# Shaping a minibinder against a Lachnospiraceae anti-sigma factor antagonist

The surface this binder covers is formed mainly by two helices of an anti-sigma factor antagonist from Lachnospiraceae. One presents mostly charged and polar side chains, while the other sets arginines beside a hydrophobic patch of leucine and isoleucine. The 88-residue minibinder meets them chiefly with its first helix and fourth strand.

Target sequence: MEYQIQENCLTVFMPKEVDHYSSEKIKQDADKLIQKKHIKHMIFDFKNTDFMDSSGIGVIMGRYRLLSIIGGEIWAVHVSERLKKTLLMSGVGKYIHVCEEEEVR

Starting binder: GIYTLEELEAEAKEVIVEMIRDYIDPNPGKVEIKLLSVNASDPKKPSFIFLVYLPKVKNLWLTIEMTAYIEDGEVELLYDFLGVEREQ

In silico complex, binder last:
Amino acid sequence: MEYQIQENCLTVFMPKEVDHYSSEKIKQDADKLIQKKHIKHMIFDFKNTDFMDSSGIGVIMGRYRLLSIIGGEIWAVHVSERLKKTLLMSGVGKYIHVCEEEEVR
Amino acid sequence: GIYTLEELEAEAKEVIVEMIRDYIDPNPGKVEIKLLSVNASDPKKPSFIFLVYLPKVKNLWLTIEMTAYIEDGEVELLYDFLGVEREQ
Repeated sequence: MEYQIQENCLTVFMPKEVDHYSSEKIKQDADKLIQKKHIKHMIFDFKNTDFMDSSGIGVIMGRYRLLSIIGGEIWAVHVSERLKKTLLMSGVGKYIHVCEEEEVR
Repeated sequence: GIYTLEELEAEAKEVIVEMIRDYIDPNPGKVEIKLLSVNASDPKKPSFIFLVYLPKVKNLWLTIEMTAYIEDGEVELLYDFLGVEREQ
């Protein structure tokens, strides 16, 4: 998994498929970084993501619950139309900022 | 090594307290932890659900899932937050 840290913001570059397997890896890596680097804000970058199941929703919500304790915010960026529907129907849009792809290719 | 569920539970509680001090409040005061459930159906990945109460941290209630990943005699304990509430 690829990650980027700038100040107190962790960017997670989500994989092509966000499923049970990759979700466990993302949880493990992200939580270590959040604690070790005192992350307050997160960006989930979906530029290269084709698919996400309910375990991916769980990744986002678990990190939201953690960061909300200290007033942190979460963004989902480069979200395709299909993925936006999944995110909004799950109800996470009430808790995080969902940003669509600026240029669809 | 070989770990009992009792040993993993005790380590999980220590990890919870450490995470609270490092990330939530360095001086949390009383930390009350209650085991709600254990899922040991996968012996390589047992999990625990804890209810955690922090009365001195604005009456914070946490529901935390702790999963023990056991591989080659090594254990990694990871937390996931299932619920966060503050008492009114």

From helix 1, binder Y23 and I24 reach the target's hydrophobic patch, as do F81 and V84 from strand 4. Binder K45 forms a salt bridge with target E24, binder E76 with target K32, and binder D80 with target K27 and R63.

Nothing here is measured: the structures are predictions, and every binding outcome is inferred from them. Each round mutates the template, meaning the best design so far.

## Round 1: F81Y

Binder F81, on strand 4, lies against target R65, L66 and I69, and its backbone hydrogen-bonds to R65. Tyrosine is predicted to weaken binding, so the template stays. The variant cannot be placed reliably on the target, but a plausible cost is burying a hydroxyl among nonpolar groups.

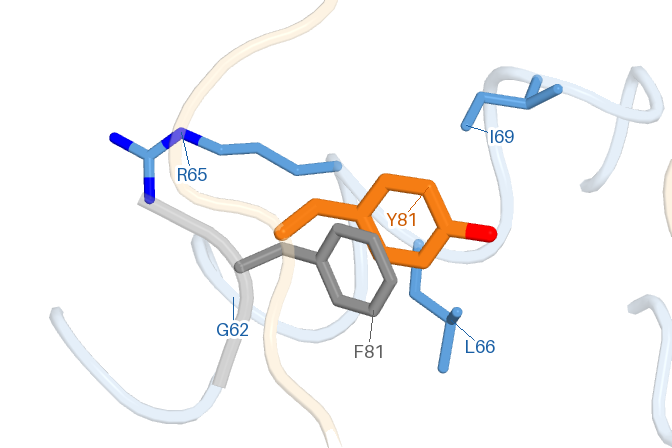
F81Y beside target G62, R65, L66 and I69, with the old side chain gray, the new one orange and target residues blue. Here and below, any dashes link polar atoms that lie close in one sampled model; the text counts only contacts that most of the models share.

## Round 2: V15S/Y23M/Y79S

On helix 1, binder V15 has no lasting target contact, while Y23 touches target I34, H38, L66 and I70 and hydrogen-bonds to the I39 backbone. Binder Y79, on strand 4, rests on target D31 and hydrogen-bonds to Q35.

The variant outperforms the start in silico and becomes the template. M23 settles against target I34, Q35 and L66, S79 only grazes target D31 and R63, and S15 stays out of the interface. Flexible methionine may fit well enough to offset the lost hydrogen bonds, though no single mutation can take the credit.

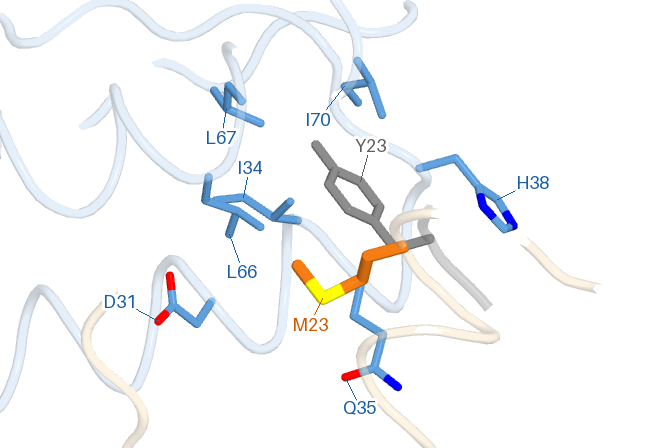
Y23M among target residues including I34, Q35, H38, L66 and I70.

## Round 3: E76T/S79N/F81I

Along strand 4, binder E76 pairs with target K32 and hydrogen-bonds to Q28, binder S79 brushes target D31 and R63, and binder F81 covers target L66 and I69.

The modelled interaction gets weaker, and the mutations are dropped. T76 loses both partners and N79 remains marginal. I81 keeps the backbone hydrogen bond and touches target R65 and L66, but no longer I69. Either the missing salt bridge or the reduced hydrophobic cover could be responsible.

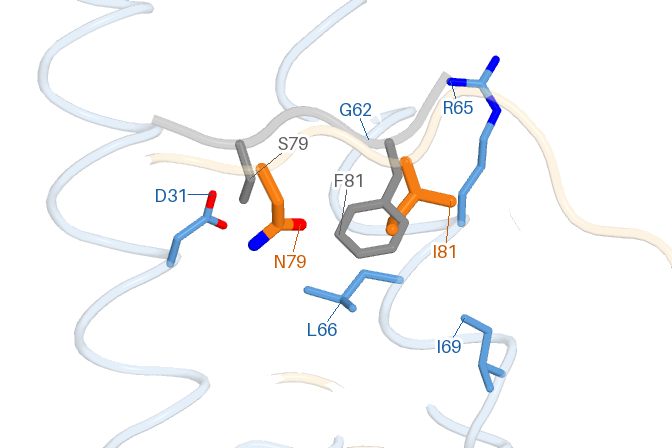
F81I/S79N with target D31, G62, R65, L66 and I69.

## Round 4: M23G/F81I

Binder M23 contacts target I34, Q35 and L66, and binder F81 contacts target L66 and I69. Replacing both is predicted to weaken binding greatly, and the template holds. No dependable arrangement emerges, probably because removing one side chain and shrinking the other strips away much of the nonpolar contact.

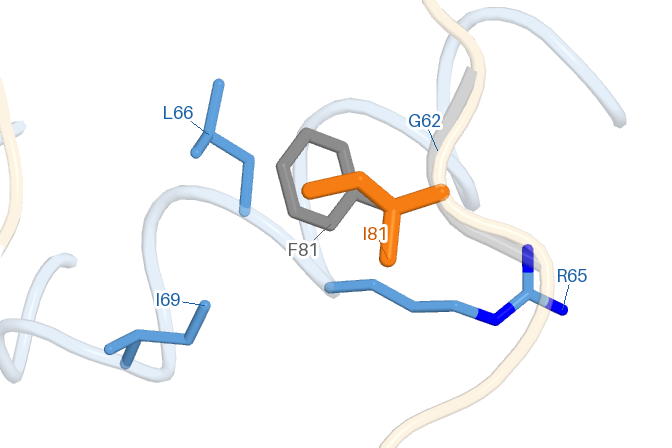
F81I laid onto the template's pose, with target G62, R65, L66 and I69.

## Round 5: I24R

Binder I24, on helix 1, leans on target I69. With arginine there, the design underperforms badly in silico and is set aside. Its position on the target is uncertain, but a long, charged side chain is presumably a poor partner for isoleucine.

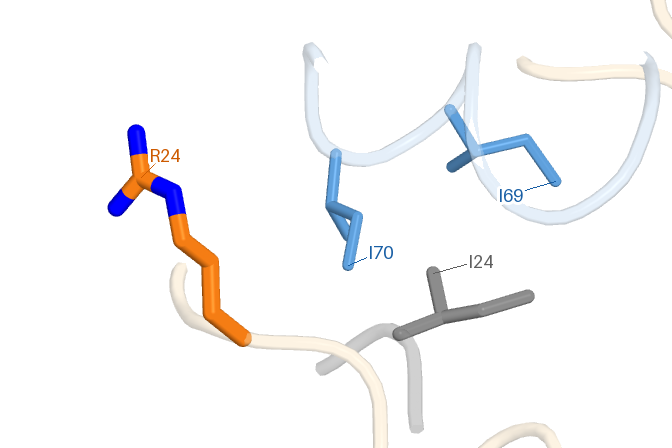
I24R laid onto the template's pose, beside target I69 and I70.

## Round 6: I24L/Y69H

Binder I24 touches target I69, while the binder's own Y69, on strand 3, hydrogen-bonds to target E24. The variant is predicted to bind far more weakly and is discarded. There is no trustworthy complex to inspect. Leucine branches differently from isoleucine and histidine is shorter than tyrosine, so either contact could suffer.

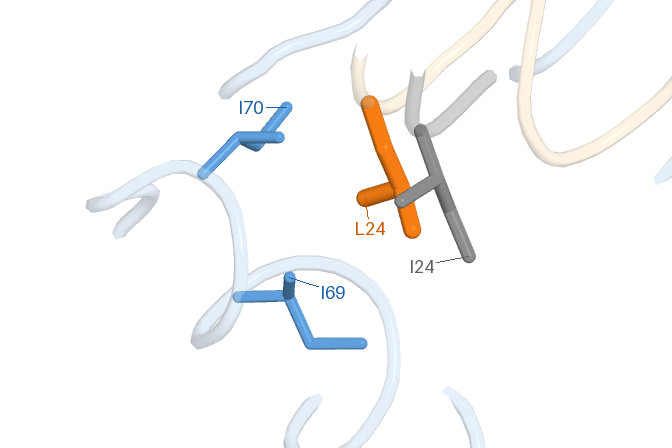
I24L beside target I69 and I70.

## Round 7: M66A/G83E

Binder M66, on strand 3, makes no persistent target contact, and G83, on strand 4, just reaches target R65. Together the mutations are predicted to strengthen binding, and both enter the template.

A66 remains out of contact, and E83 still only skims target R65. A negative charge near that arginine may help, but no salt bridge appears, and the contacts do not explain the gain.

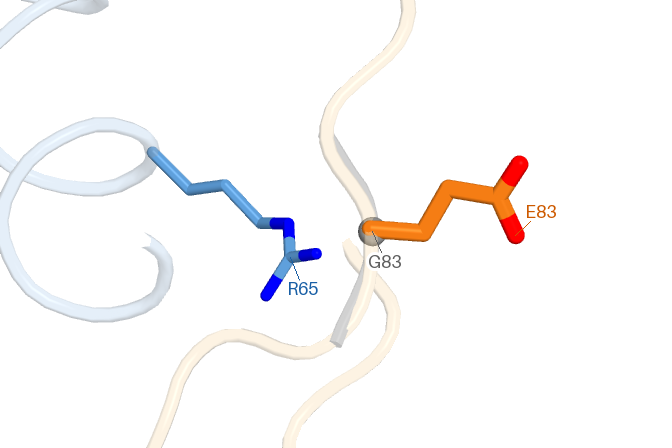
G83E next to target R65.

## Round 8: E18Y/I24F/L60A

Binder E18, on helix 1, lightly touches target Q35, while binder I24 and the strand 3 residue L60 both press on target I69. The modelled interaction gets much weaker, leaving the template unchanged. The variant finds no convincing placement. Enlarging one neighbour of target I69 while shrinking another may spoil the fit, and E18Y could also contribute.

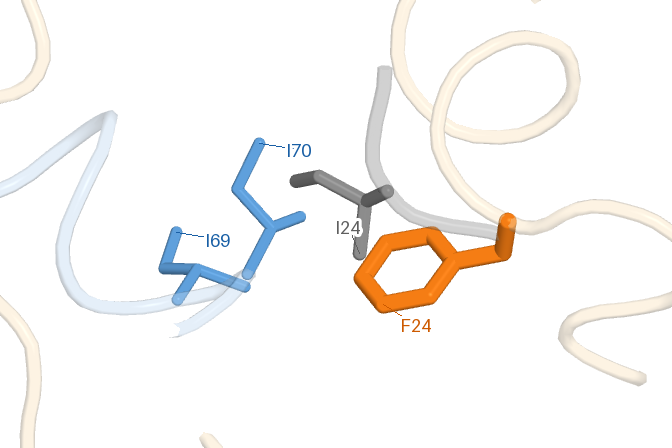
I24F laid onto the template's pose, near target I69 and I70.

## Round 9: M23R/L54A/E85K

Binder M23 sits against target I34, Q35 and L66. Neither binder L54, on strand 2, nor E85, on strand 4, holds a target contact. This combination underperforms in silico and is not kept.

R23 hydrogen-bonds to the backbones of target I34 and I39 and lies against H38. Elsewhere, binder D22 loses its hydrogen bond to target Q35, binder L60 leaves target I69, and binder L78 leaves target K27. The new polar contacts seem a poor trade for these scattered losses.

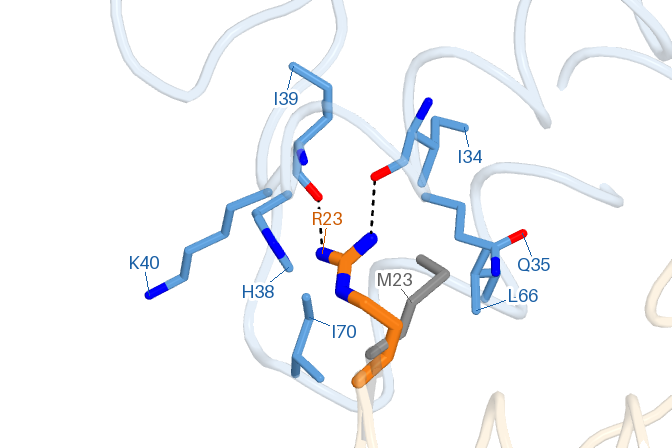
M23R with target residues including I34, Q35, H38, I39 and L66.

## Round 10: D22L/M23W/L62I

On helix 1, binder D22 hydrogen-bonds to target Q35, and binder M23 meets target I34, Q35 and L66. Binder L62, on strand 3, grazes target I69.

Predicted binding weakens sharply, so the template stands. Without a well-defined complex the cause is uncertain, but leucine cannot supply aspartate's hydrogen bond, and tryptophan may be too bulky.

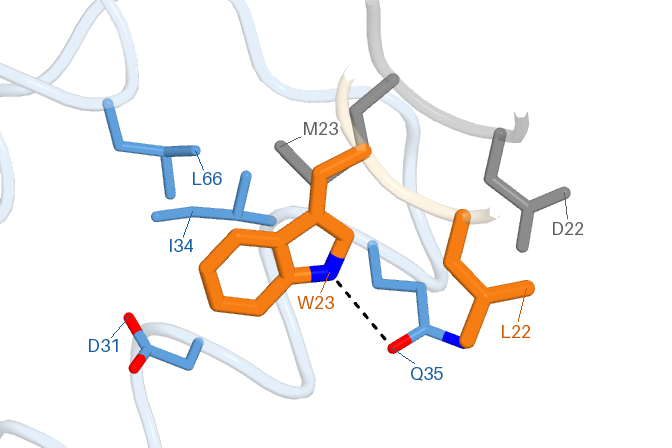
M23W/D22L with target D31, I34, Q35 and L66.

## Round 11: E18K/M23R

Binder E18 sits at the fringe of target Q35, which binder M23 also contacts, along with target I34 and L66. The pair underperforms by a wide margin in silico and is dropped.

No reliable binding geometry emerges. Arginine at binder position 23 has now accompanied two losses, suggesting that charge suits this spot poorly, and the charge reversal at 18 may add to the cost.

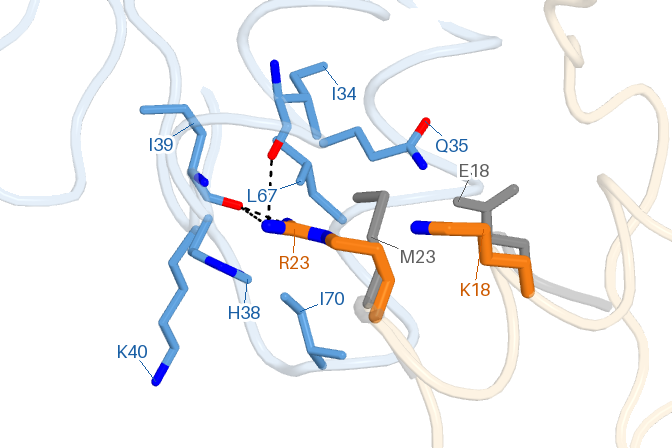
M23R/E18K with target residues including I34, Q35, H38 and I39.

## Round 12: E9Q/E18K/M23F

On helix 1, binder E9 has no regular target partner, E18 brushes target Q35, and binder M23 touches target I34, Q35 and L66. The design is predicted to bind much more weakly and goes no further.

F23 nestles against target I34, L66, L67 and I70, while binder Q9 and K18 hold no contact. Binder Y69 gains a hydrogen bond to target Q28, but binder L60 and L78 again lose target I69 and K27, respectively. The ring may fit locally while displacing the binder, although E18K, shared with the previous round, is also a suspect.

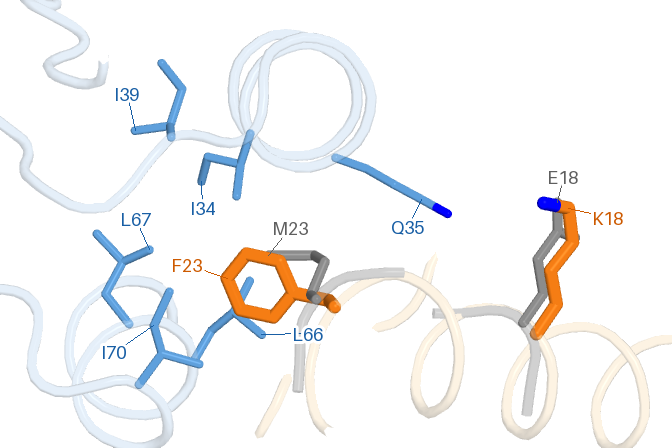
M23F/E18K with target I34, Q35, I39, L66, L67 and I70.

## Round 13: D80E

Binder D80, on strand 4, forms salt bridges with target K27 and R63. Lengthening it is predicted to weaken binding, so aspartate stays. E80 keeps target R63, loses K27 and comes close to the negative charge of target D31. The extra methylene apparently carries the carboxylate out of its most favorable position.

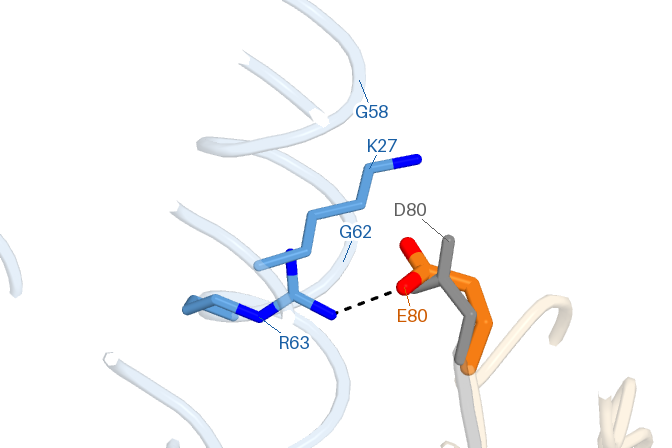
D80E with target K27, G58, G62 and R63.

## Round 14: Y69S

Binder Y69 hydrogen-bonds to target E24 and lays its ring against E24 and Q28. With serine, the modelled interaction gets far weaker, and tyrosine is retained. The variant has no settled position on the target. Serine also carries a hydroxyl, so the loss probably reflects tyrosine's reach and ring surface.

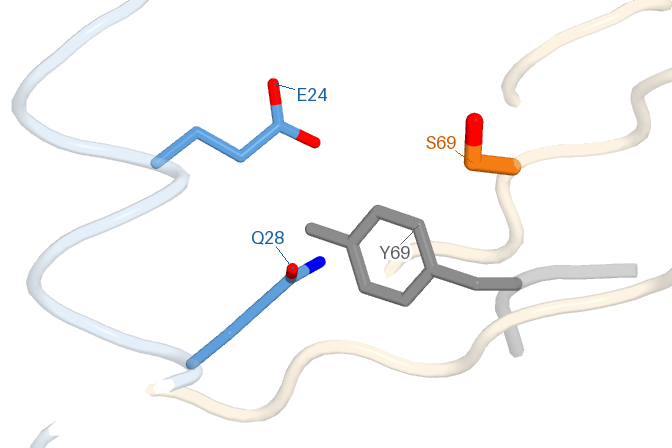
Y69S beside target E24 and Q28.

## Round 15: E76K

Binder E76 lies along target K32 and forms a salt bridge with it. Reversing the charge is predicted to weaken binding severely, and the template keeps glutamate. K76 makes no sustained target contact, as expected if attraction has turned into repulsion. Threonine also lost this bridge in round 3, which supports a need for an acid here.

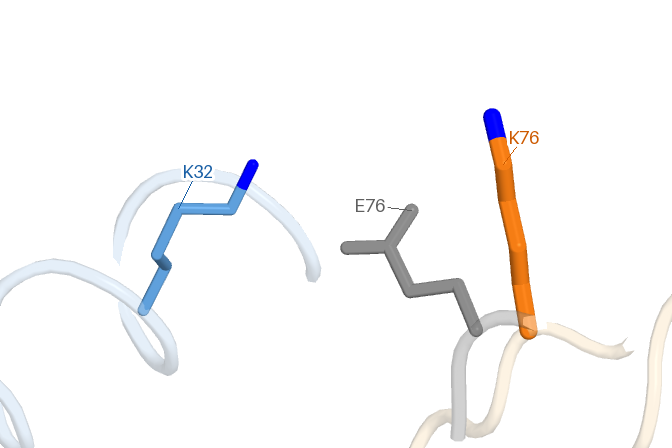
E76K next to target K32.

## Round 16: M19L

Binder M19, on helix 1, makes only glancing contact with target Q35. The leucine variant is predicted to bind much more tightly and becomes the template.

L19 now rests against target Q35, while binder M23 gives up target L66. Leucine's compact, less flexible side chain may seat the helix better, though this modest change in contacts hardly explains so large a gain.

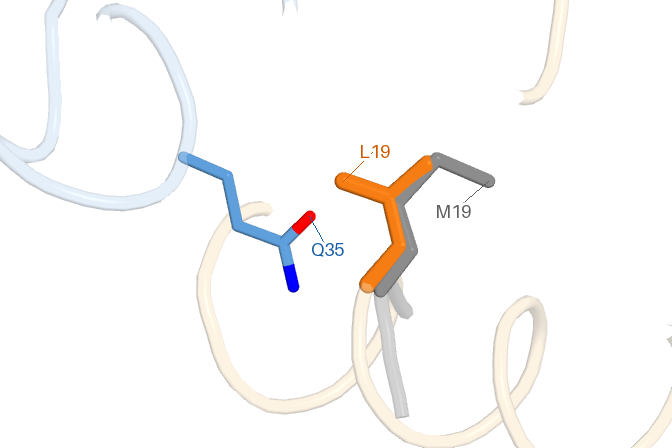
M19L next to target Q35.

## Round 17: L62A/S79L

Binder L62 skims target I69, and binder S79 just reaches target D31 and R63. The modelled interaction gets stronger, and both mutations are carried forward.

A62 has no lasting target contact and L79 stays peripheral, but binder F81 now also lies against target R65. A small resettling of the strands may be the reason, and the two mutations' effects cannot be separated.

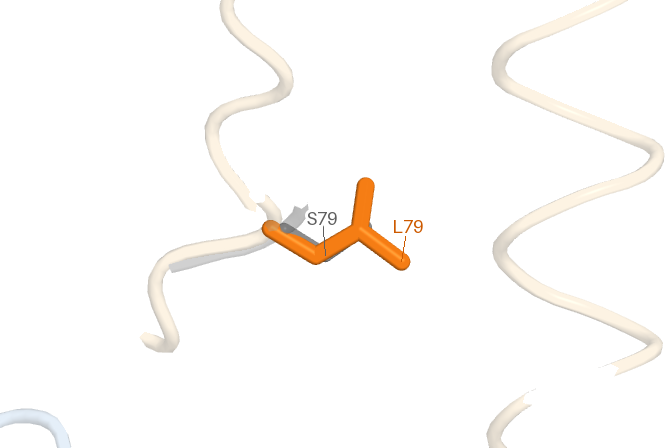
S79L, with no target residue close enough to be drawn.

## The best design and what this target wants

The round 17 design is the best overall and far outperforms the start in silico, with a confidently predicted interface. Relative to the start, it carries V15S/M19L/Y23M/L62A/M66A/Y79L/G83E.

Final binder: GIYTLEELEAEAKESIVELIRDMIDPNPGKVEIKLLSVNASDPKKPSFIFLVYLPKVKNLWATIEATAYIEDGEVELLLDFLEVEREQ

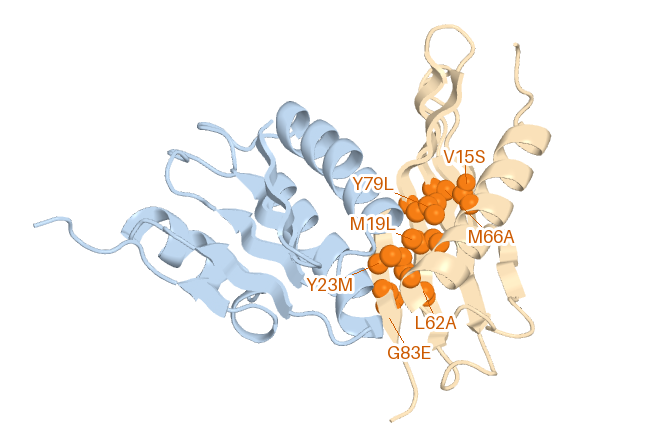
The whole final complex, with the target pale blue, the binder pale orange and side chains that differ from the start as orange spheres.

The predictions favor nonpolar cover around target I69, supplied by binder I24, L60, F81 and V84. Hydrogen bonds border this patch, from the backbones of binder F81 and L82 to target R65, and from binder R86 to the backbones of target S68 and I69. Against target I34 and Q35, the favored binder residues are leucine at 19, a hydrogen-bonding aspartate at 22 and methionine at 23, though of these three only leucine is tested by a single mutation.

On the polar side, the predictions favor complementary charge and suitable reach. Binder E76 meets target K32, the short D80 bridges target K27 and R63, and binder Y69 spans target E24 and Q28. Binder K45 pairs with target E24 and binder L78 rests on target K27 and D31, but neither is varied.

The clearest things to avoid in the binder, as modelled, are arginine at 24, serine at 69, lysine at 76, a longer acid at 80 and an added hydroxyl at 81. Glycine, arginine or aromatic rings at 23, and lysine at 18, also look unfavorable, although that evidence comes only from combined mutations.